Side-chain substitutions in a nanobody against an aspartate carbamoyltransferase regulatory chain

A surface that mixes exposed nonpolar side chains with charged ones poses a double problem: a binder has to cover the former without stripping water from the latter and leaving them unpaired. The site studied here, formed by strands and loops of the aspartate carbamoyltransferase regulatory chain from Methanothermobacter thermautotrophicus, was such a surface. The binder was a nanobody (VHH). All structures and binding effects were computed, not measured.

Target sequence: MDMKKPFELRVKPIKNGTVIDHITANRSLNVLNILGLPDGRSKVTVAMNMDSSQLGSKDIVKIENRELKPSEVDQIALIAPRATINIVRDYKIVEKAKVRLMDEVRGILRCPNPNCITNSDEGVENRFYVISEEPVLLRCYYCERLIEADEIESQF

Starting nanobody sequence: QLQLVESGGGLVQAGGSLRLSCTASGSDYAMGWFRQGPGKEREFVAVIEWDPRLTYYVDSVKGRFTISRDNAKNTLYLQMNSLKSEDTAVYYCAALEDDLLLWAYWGKGTRVTVSS

A model of the two together, with the target as the first chain:
Amino acid sequence: MDMKKPFELRVKPIKNGTVIDHITANRSLNVLNILGLPDGRSKVTVAMNMDSSQLGSKDIVKIENRELKPSEVDQIALIAPRATINIVRDYKIVEKAKVRLMDEVRGILRCPNPNCITNSDEGVENRFYVISEEPVLLRCYYCERLIEADEIESQF
Amino acid sequence: QLQLVESGGGLVQAGGSLRLSCTASGSDYAMGWFRQGPGKEREFVAVIEWDPRLTYYVDSVKGRFTISRDNAKNTLYLQMNSLKSEDTAVYYCAALEDDLLLWAYWGKGTRVTVSS
Repeated sequence: MDMKKPFELRVKPIKNGTVIDHITANRSLNVLNILGLPDGRSKVTVAMNMDSSQLGSKDIVKIENRELKPSEVDQIALIAPRATINIVRDYKIVEKAKVRLMDEVRGILRCPNPNCITNSDEGVENRFYVISEEPVLLRCYYCERLIEADEIESQF
Repeated sequence: QLQLVESGGGLVQAGGSLRLSCTASGSDYAMGWFRQGPGKEREFVAVIEWDPRLTYYVDSVKGRFTISRDNAKNTLYLQMNSLKSEDTAVYYCAALEDDLLLWAYWGKGTRVTVSS
């Protein structure tokens, strides 16, 4: 009779932490960079190019024993505008929320125009209008430079 | 969405046996059993994939508990043998969301009390 080993989960469900679902395909590494991961001690699981009924394909990031800061969620929304944040406690999803971009973003990315006042020694905080979420398109409040998805992703 | 209903809990003497059932309203899920004892955190007990040969158990129940399923009936089972007082808990059925590997669906639980 079959003497095979019992089932071993290749990727285990987490007890406590965060699962970020519906990440734009191939952007999970940008999400890790936003979160300061890998950090040599956090358990992180990444699944890339998974089938998605919503997106066609998606990435998933699972992080044990960590919940996200609001600023991190805002940065994720710039590169994965349809992402869903699942907070897990005692194996159970206790909060599920879609990321949102507000009408404006401040302080979370740099203007790519080197001549923008926000890139000078004047100490002016960056500020952008959100023109579109899909594809993400921003306009600098000060210099009116349009910032496209690839320019945003390159900062993370 | 997916509904899970447990049954089969009750009072049993130490050393006895009990079989829990969980009926699911849908198919194609990996499913599992969890338990929460008095004053304790919820803990994982066992998981079975859609392929019923693929199972995994927490060390404390290995050799005593057997998870199984009947895919034609969308029913999950937990055969609990050699019960100990430490097995006293509310037992929950849960199902994994395939993409997320998260326990997204939960039953309301069935109480098991093991008397000494």

Residues were numbered sequentially along each chain, without an antibody numbering scheme. In the starting model, the nanobody's CDR3 loop placed L100 against target D21, L101 against target V11, L102 against target V19, N86 and I93, and W103 against target P13 and Y91. Nanobody F34, F44 and W106 also met target Y91, while nanobody V47, E49 and L54 gathered around target F7.

Round 1. The nanobody substitutions E49Y, L102V and W103L together came out behind the starting design in the prediction. The variant could not be placed reliably on the target, so its contacts offered no explanation. Shrinking two interface side chains may have cost nonpolar coverage, but no single substitution could be blamed.

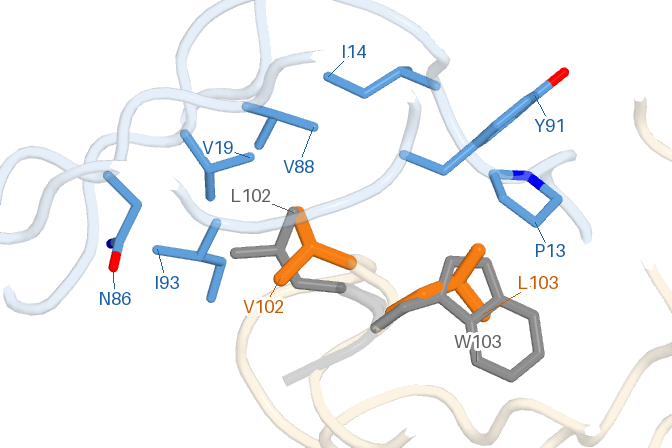
Nanobody L102V and W103L, with old side chains in gray, new ones in orange, and target residues including P13, V19, Y91 and I93 in blue. The close-ups each come from a single predicted structure, whose polar contacts are dashed; the text goes by what most predictions agree on, which may be fewer bonds.

Round 2. Combining L101W, W103I and A104D left the prediction essentially unchanged. W101 kept the leucine's contact with target V11 and lay against target I60 and K62, although a backbone hydrogen bond to K62 disappeared. I103 retained target Y91 but lost P13, and D104 only grazed the target, as alanine had. Gains and losses may have cancelled, and the starting design remained the running best.

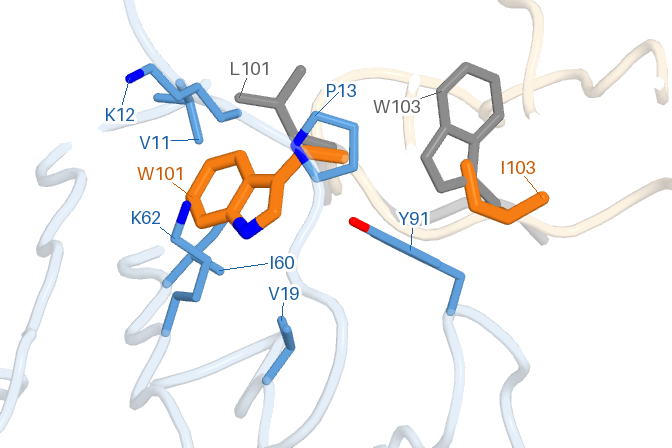
L101W and W103I with target V11, P13, I60, K62 and Y91.

Round 3. E49D, L54F and W103Y were jointly predicted to be advantageous and were carried forward. D49 stayed against target F7 and added a salt bridge to target R10, while F54 extended the leucine's contact with target F7 to M3 and K4. Y103 kept target P13, gave up Y91, and both touched target V11 and hydrogen-bonded to its backbone. Tyrosine plausibly suited this loop because it offers a ring for nonpolar side chains and a hydroxyl for exposed backbone, although the three effects were not separated.

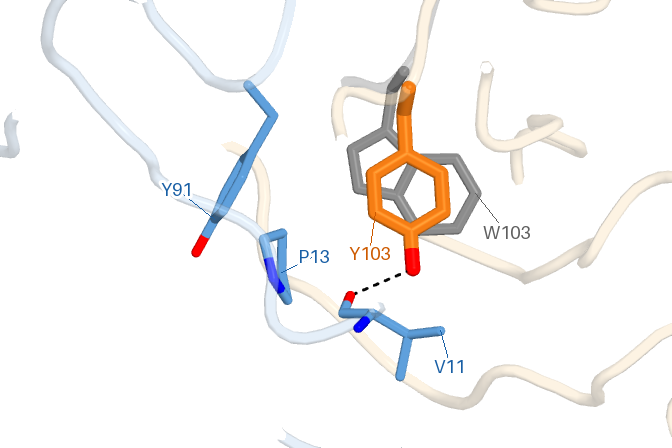
W103Y with target V11, P13 and Y91.

Round 4. L100I alone came out ahead in the prediction and gave the new running best. Both side chains rested against target D21, so the contacts did not explain the gain. Isoleucine branches closer to the backbone and may have restrained the loop in a useful shape.

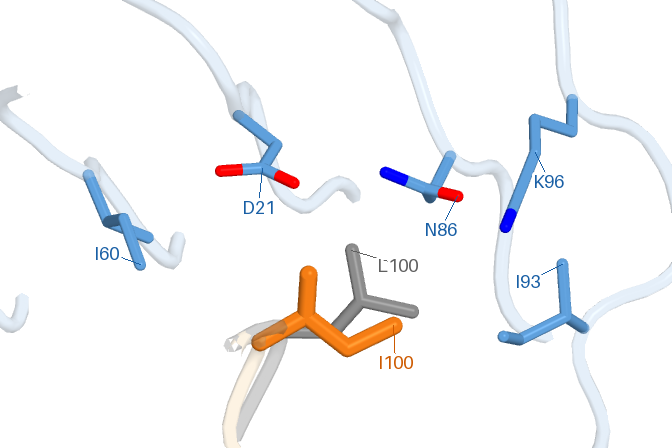
L100I with target D21, I60, N86 and I93.

Round 5. D49E with L101W was predicted to be tolerated, without benefit, and was not retained. E49 kept target F7 and reached L9 but lost the salt bridge to R10. W101 traded the leucine's contact with target R10 and backbone hydrogen bond to K62 for a broad patch of target V11, T45, A47, I60 and K62. Losses elsewhere, including that of nanobody F34 against target P13, may have offset the wider coverage.

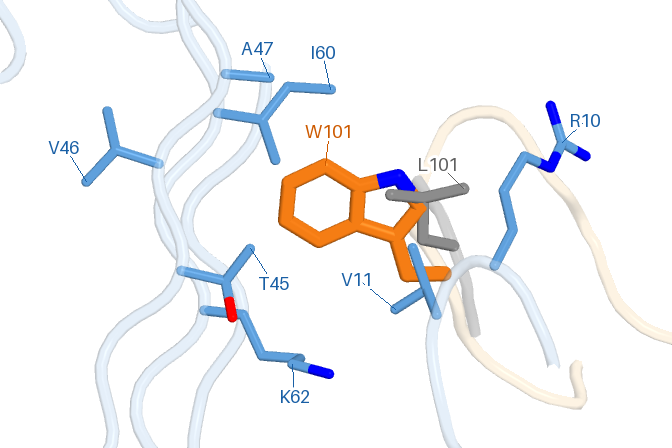
L101W with target R10, V11, T45, A47, I60 and K62.

Round 6. The variant carrying D49E, L96Y and A104E was expected to be a stronger binder and became the running best. Position 49 left target F7 and R10 for V11, which Y96 contacted as leucine had and which nanobody A30 now joined. Where alanine had scarcely reached target I93, E104 lay against it and formed a salt bridge with target K96. Glutamate's methylene groups and terminal charge appeared well matched to that pair, but closer enclosure of V11 could also have contributed.

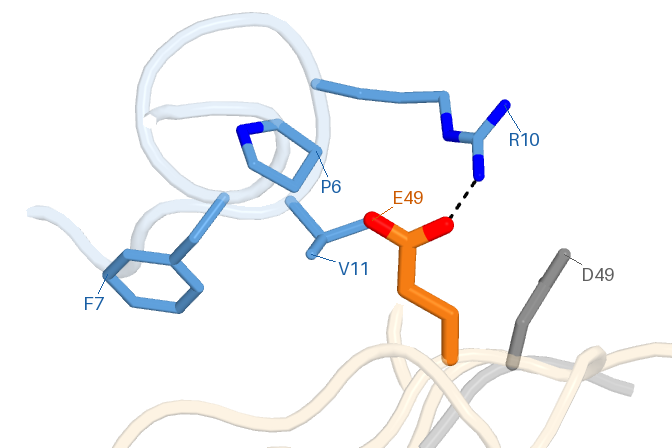
D49E with target P6, F7, R10 and V11.

Round 7. L101W on its own was predicted to be damaging and was discarded. Leucine had contacted target I60 and K62, with a backbone hydrogen bond to the latter. Tryptophan added target V11, T45 and A47 but lost that bond, and the nanobody shifted, drawing its F34 and F44 away from target P13. In this background, the large ring seemed to fit only at the expense of other contacts.

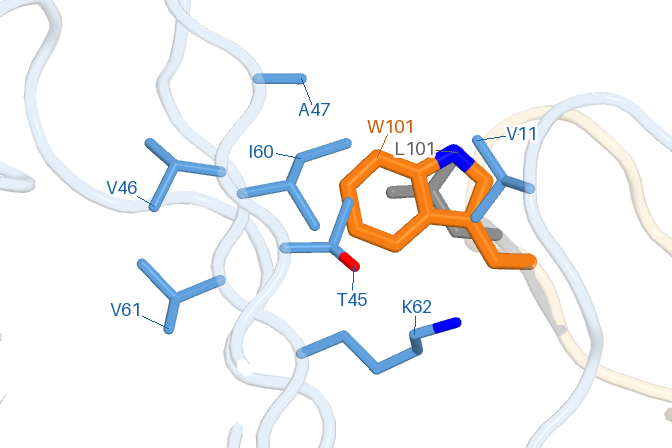
L101W with target V11, T45, A47, I60 and K62.

Round 8. A30P, F54E and Y56H together came out level with the running best in the prediction and were not kept. P30 touched target V11 as alanine had. H56 preserved the tyrosine's contact with target F7 and added contact with E8, including a hydrogen bond to its backbone. E54, replacing a phenylalanine that no longer had a steady partner, brought a negative charge near that same glutamate, and repulsion may have cancelled any gain.

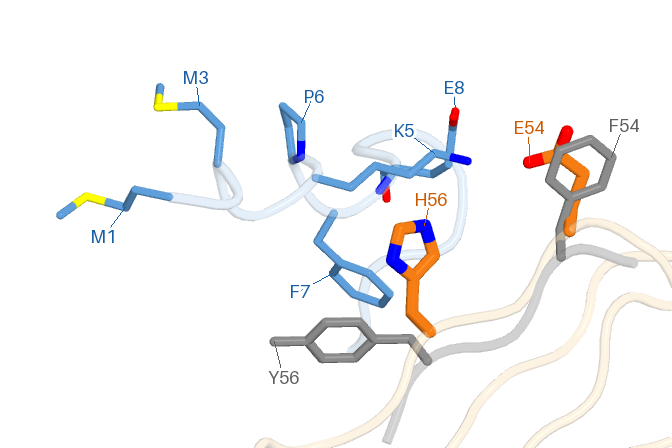
Y56H and F54E with target M3, P6, F7 and E8.

Round 9. With E49D, Y96L and E97D, the design fell behind in the prediction. D49 exchanged target V11 for F7 and the salt bridge to R10, L96 still touched V11, and neither residue at position 97 engaged the target steadily. Nanobody A30 lost target V11, and nanobody F44 lost target Y91. The restored salt bridge was apparently insufficient compensation, though an indirect effect of D97 on the loop remained possible.

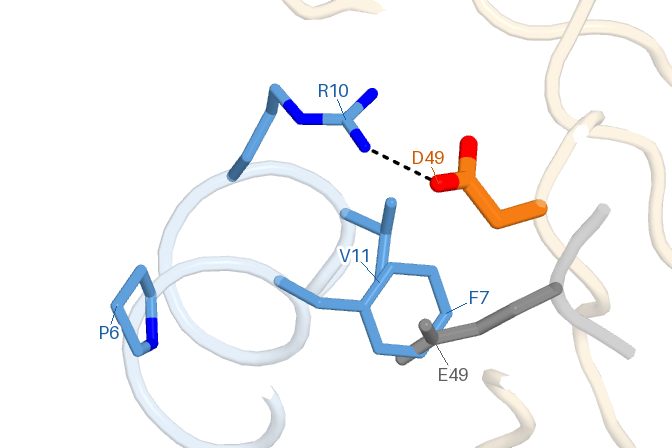
E49D with target P6, F7, R10 and V11.

Round 10. I100R, L101T and L102Y were predicted to be severely damaging in combination. Isoleucine had rested against target D21 and N86, whereas R100 put a positive charge near target K96. T101 lost target I60 and the backbone hydrogen bond to K62. Y102 gained a hydrogen bond to target N86 but gave up I14 and V88, and the nanobody changed position. Charge repulsion and poorer filling of the nonpolar surface were both plausible causes.

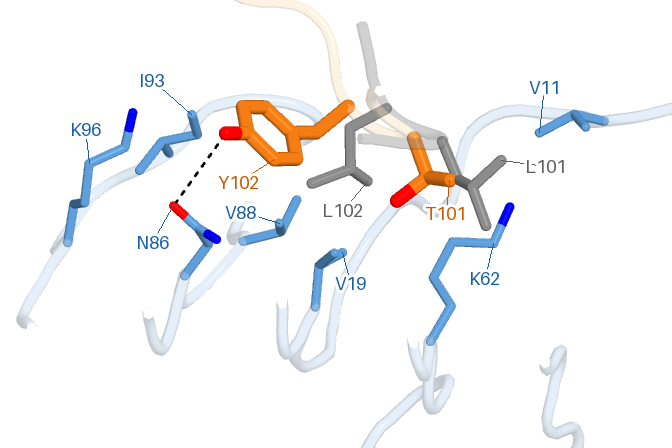
L102Y and L101T with target V11, V19, K62, N86, V88 and I93.

Round 11. E49D, Y96L and Y103W gave a design expected to be a much weaker binder. All three positions lost contact with target V11: D49 moved to target F7, L96 only brushed L9, and W103 kept P13 without the hydrogen bond to the V11 backbone. Round 9 had shared the first two substitutions and suffered less, which suggested that Y103 mattered, although the variants also differed at position 97.

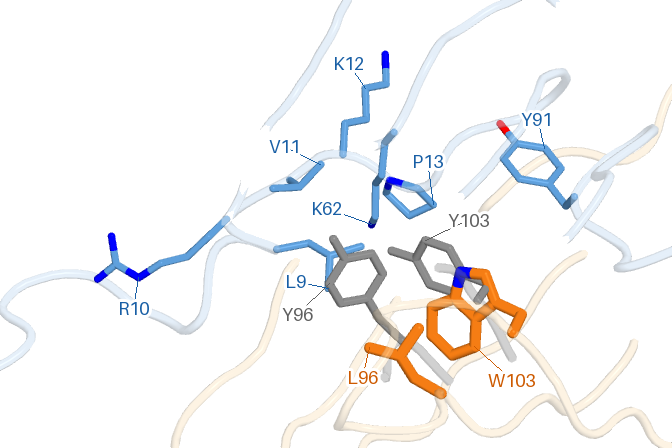
Y103W and Y96L with target L9, V11, P13 and Y91.

Round 12. The combination of F54L, Y96V and L101T came out far behind in the prediction. L54 found a contact with target E8, but the short V96 lost target V11 and had no stable replacement. T101 exchanged target I60 for V19 and lacked the backbone hydrogen bond to K62. The binding orientation shifted, perhaps because the smaller side chains at positions 96 and 101 no longer held the loop in place.

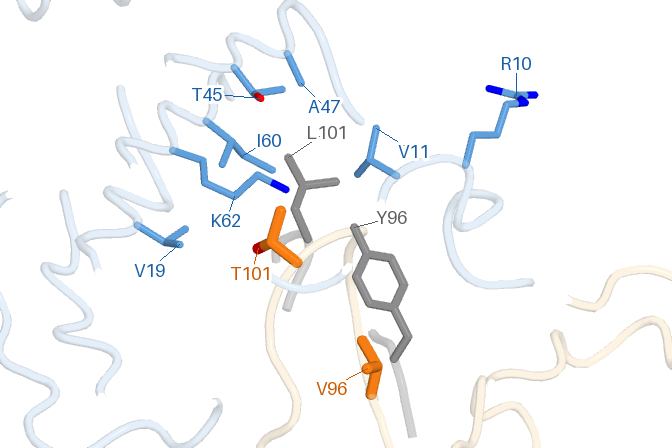
L101T and Y96V with target V11, V19, I60 and K62.

Round 13. Pairing L101Q with Y103W was predicted to be strongly damaging. Q101 touched target L9 in place of I60 and K62, and W103 retained target P13 but lost V11. The hydrogen bonds made by both former residues vanished, and the nanobody moved on the target. This was consistent with the two positions anchoring the loop, though their shares could not be separated.

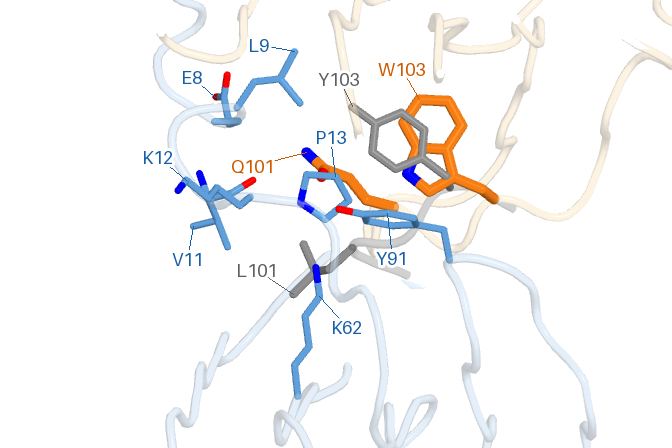
L101Q and Y103W with target L9, V11, P13 and K62.

Round 14. After E49D, L101Q and L102M, the nanobody was expected to be a weaker binder. M102 reproduced the leucine's contacts with target I14, V19, V88 and I93. Q101 kept target I60 and the backbone hydrogen bond to K62 while reaching L9 and M50. D49 again paired with target R10, and nanobody positions 30, 49 and 96 all lost target V11. Uncovering that valine, or placing an amide among nonpolar side chains, could have accounted for the decline.

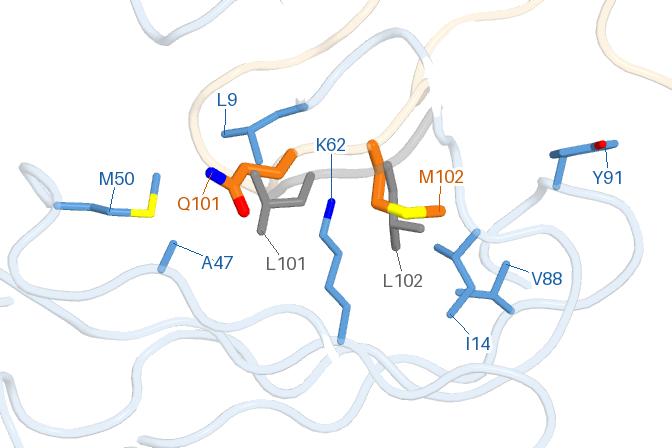
L102M and L101Q with target L9, I14, M50, K62 and V88.

Round 15. A30P alone was predicted to be tolerated but brought no improvement, leaving the round 6 design as the running best. Proline contacted target V11 just as alanine had, suggesting that either compact side chain sufficed.

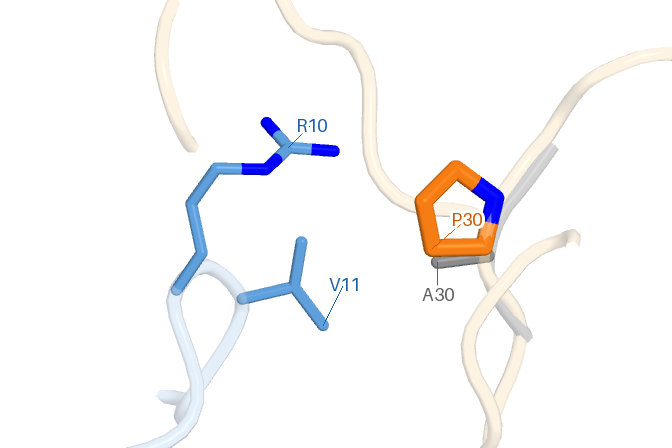
A30P with target R10 and V11.

Round 16. Y56H with L101W came out ahead in the prediction, and both were retained. H56 lay against target L9, where tyrosine had met F7. W101 gave up the backbone hydrogen bond but covered target T45, V46 and A47 as well as I60 and K62. This variant differed from that of round 7 only by Y56H, so histidine was beneficial when tryptophan was present. It may have let the nanobody accommodate the broad indole ring against the target's strands without disturbing other contacts.

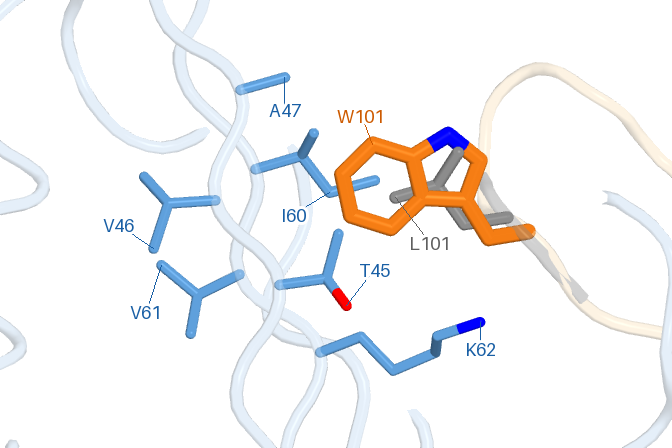
L101W with target T45, V46, A47, I60 and K62.

The round 16 design was the best overall. It came out far ahead of the start in the prediction, with a confidently modelled interface. It carried L54F, Y56H, L96Y, L100I, L101W, W103Y and A104E, and position 49 had returned to glutamate.

Final nanobody sequence: QLQLVESGGGLVQAGGSLRLSCTASGSDYAMGWFRQGPGKEREFVAVIEWDPRFTHYVDSVKGRFTISRDNAKNTLYLQMNSLKSEDTAVYYCAAYEDDIWLYEYWGKGTRVTVSS

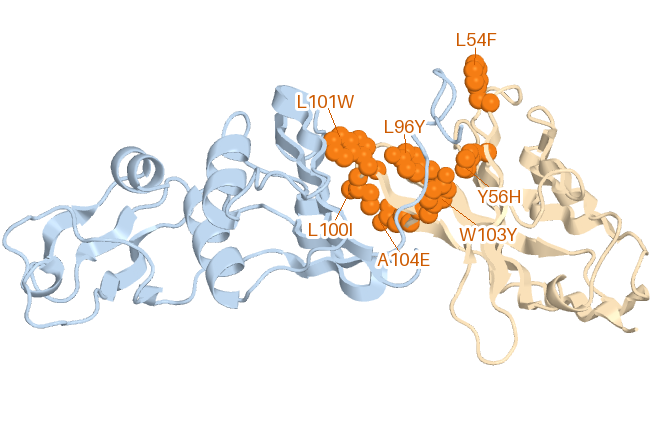
The final complex, with the target in pale blue, the nanobody in pale orange, and side chains that differ from the start as orange spheres.

The predictions favored an interface carried mainly by CDR3, with nanobody F34, F44 and W106 providing aromatic cover around target P13 and Y91. They favored isoleucine over leucine at position 100, and the best designs kept leucine at 102 in the nonpolar patch of target I14, V19, V88 and I93. Position 101 appeared to need a sizeable hydrophobic residue: leucine, or tryptophan when accompanied by H56. On evidence from combined substitutions, the predictions also favored a hydrogen-bonding tyrosine at 103, enclosure of target V11 by nanobody Y96, E49 and a compact residue at 30, and glutamate at 104 opposite target K96. Disfavored combinations contained threonine or glutamine at 101, arginine at 100, smaller side chains in place of Y96, or a return to tryptophan at 103. Added contacts, whether a salt bridge to target R10 or a larger ring at 101, brought no predicted benefit when coverage of target V11 or P13 was lost.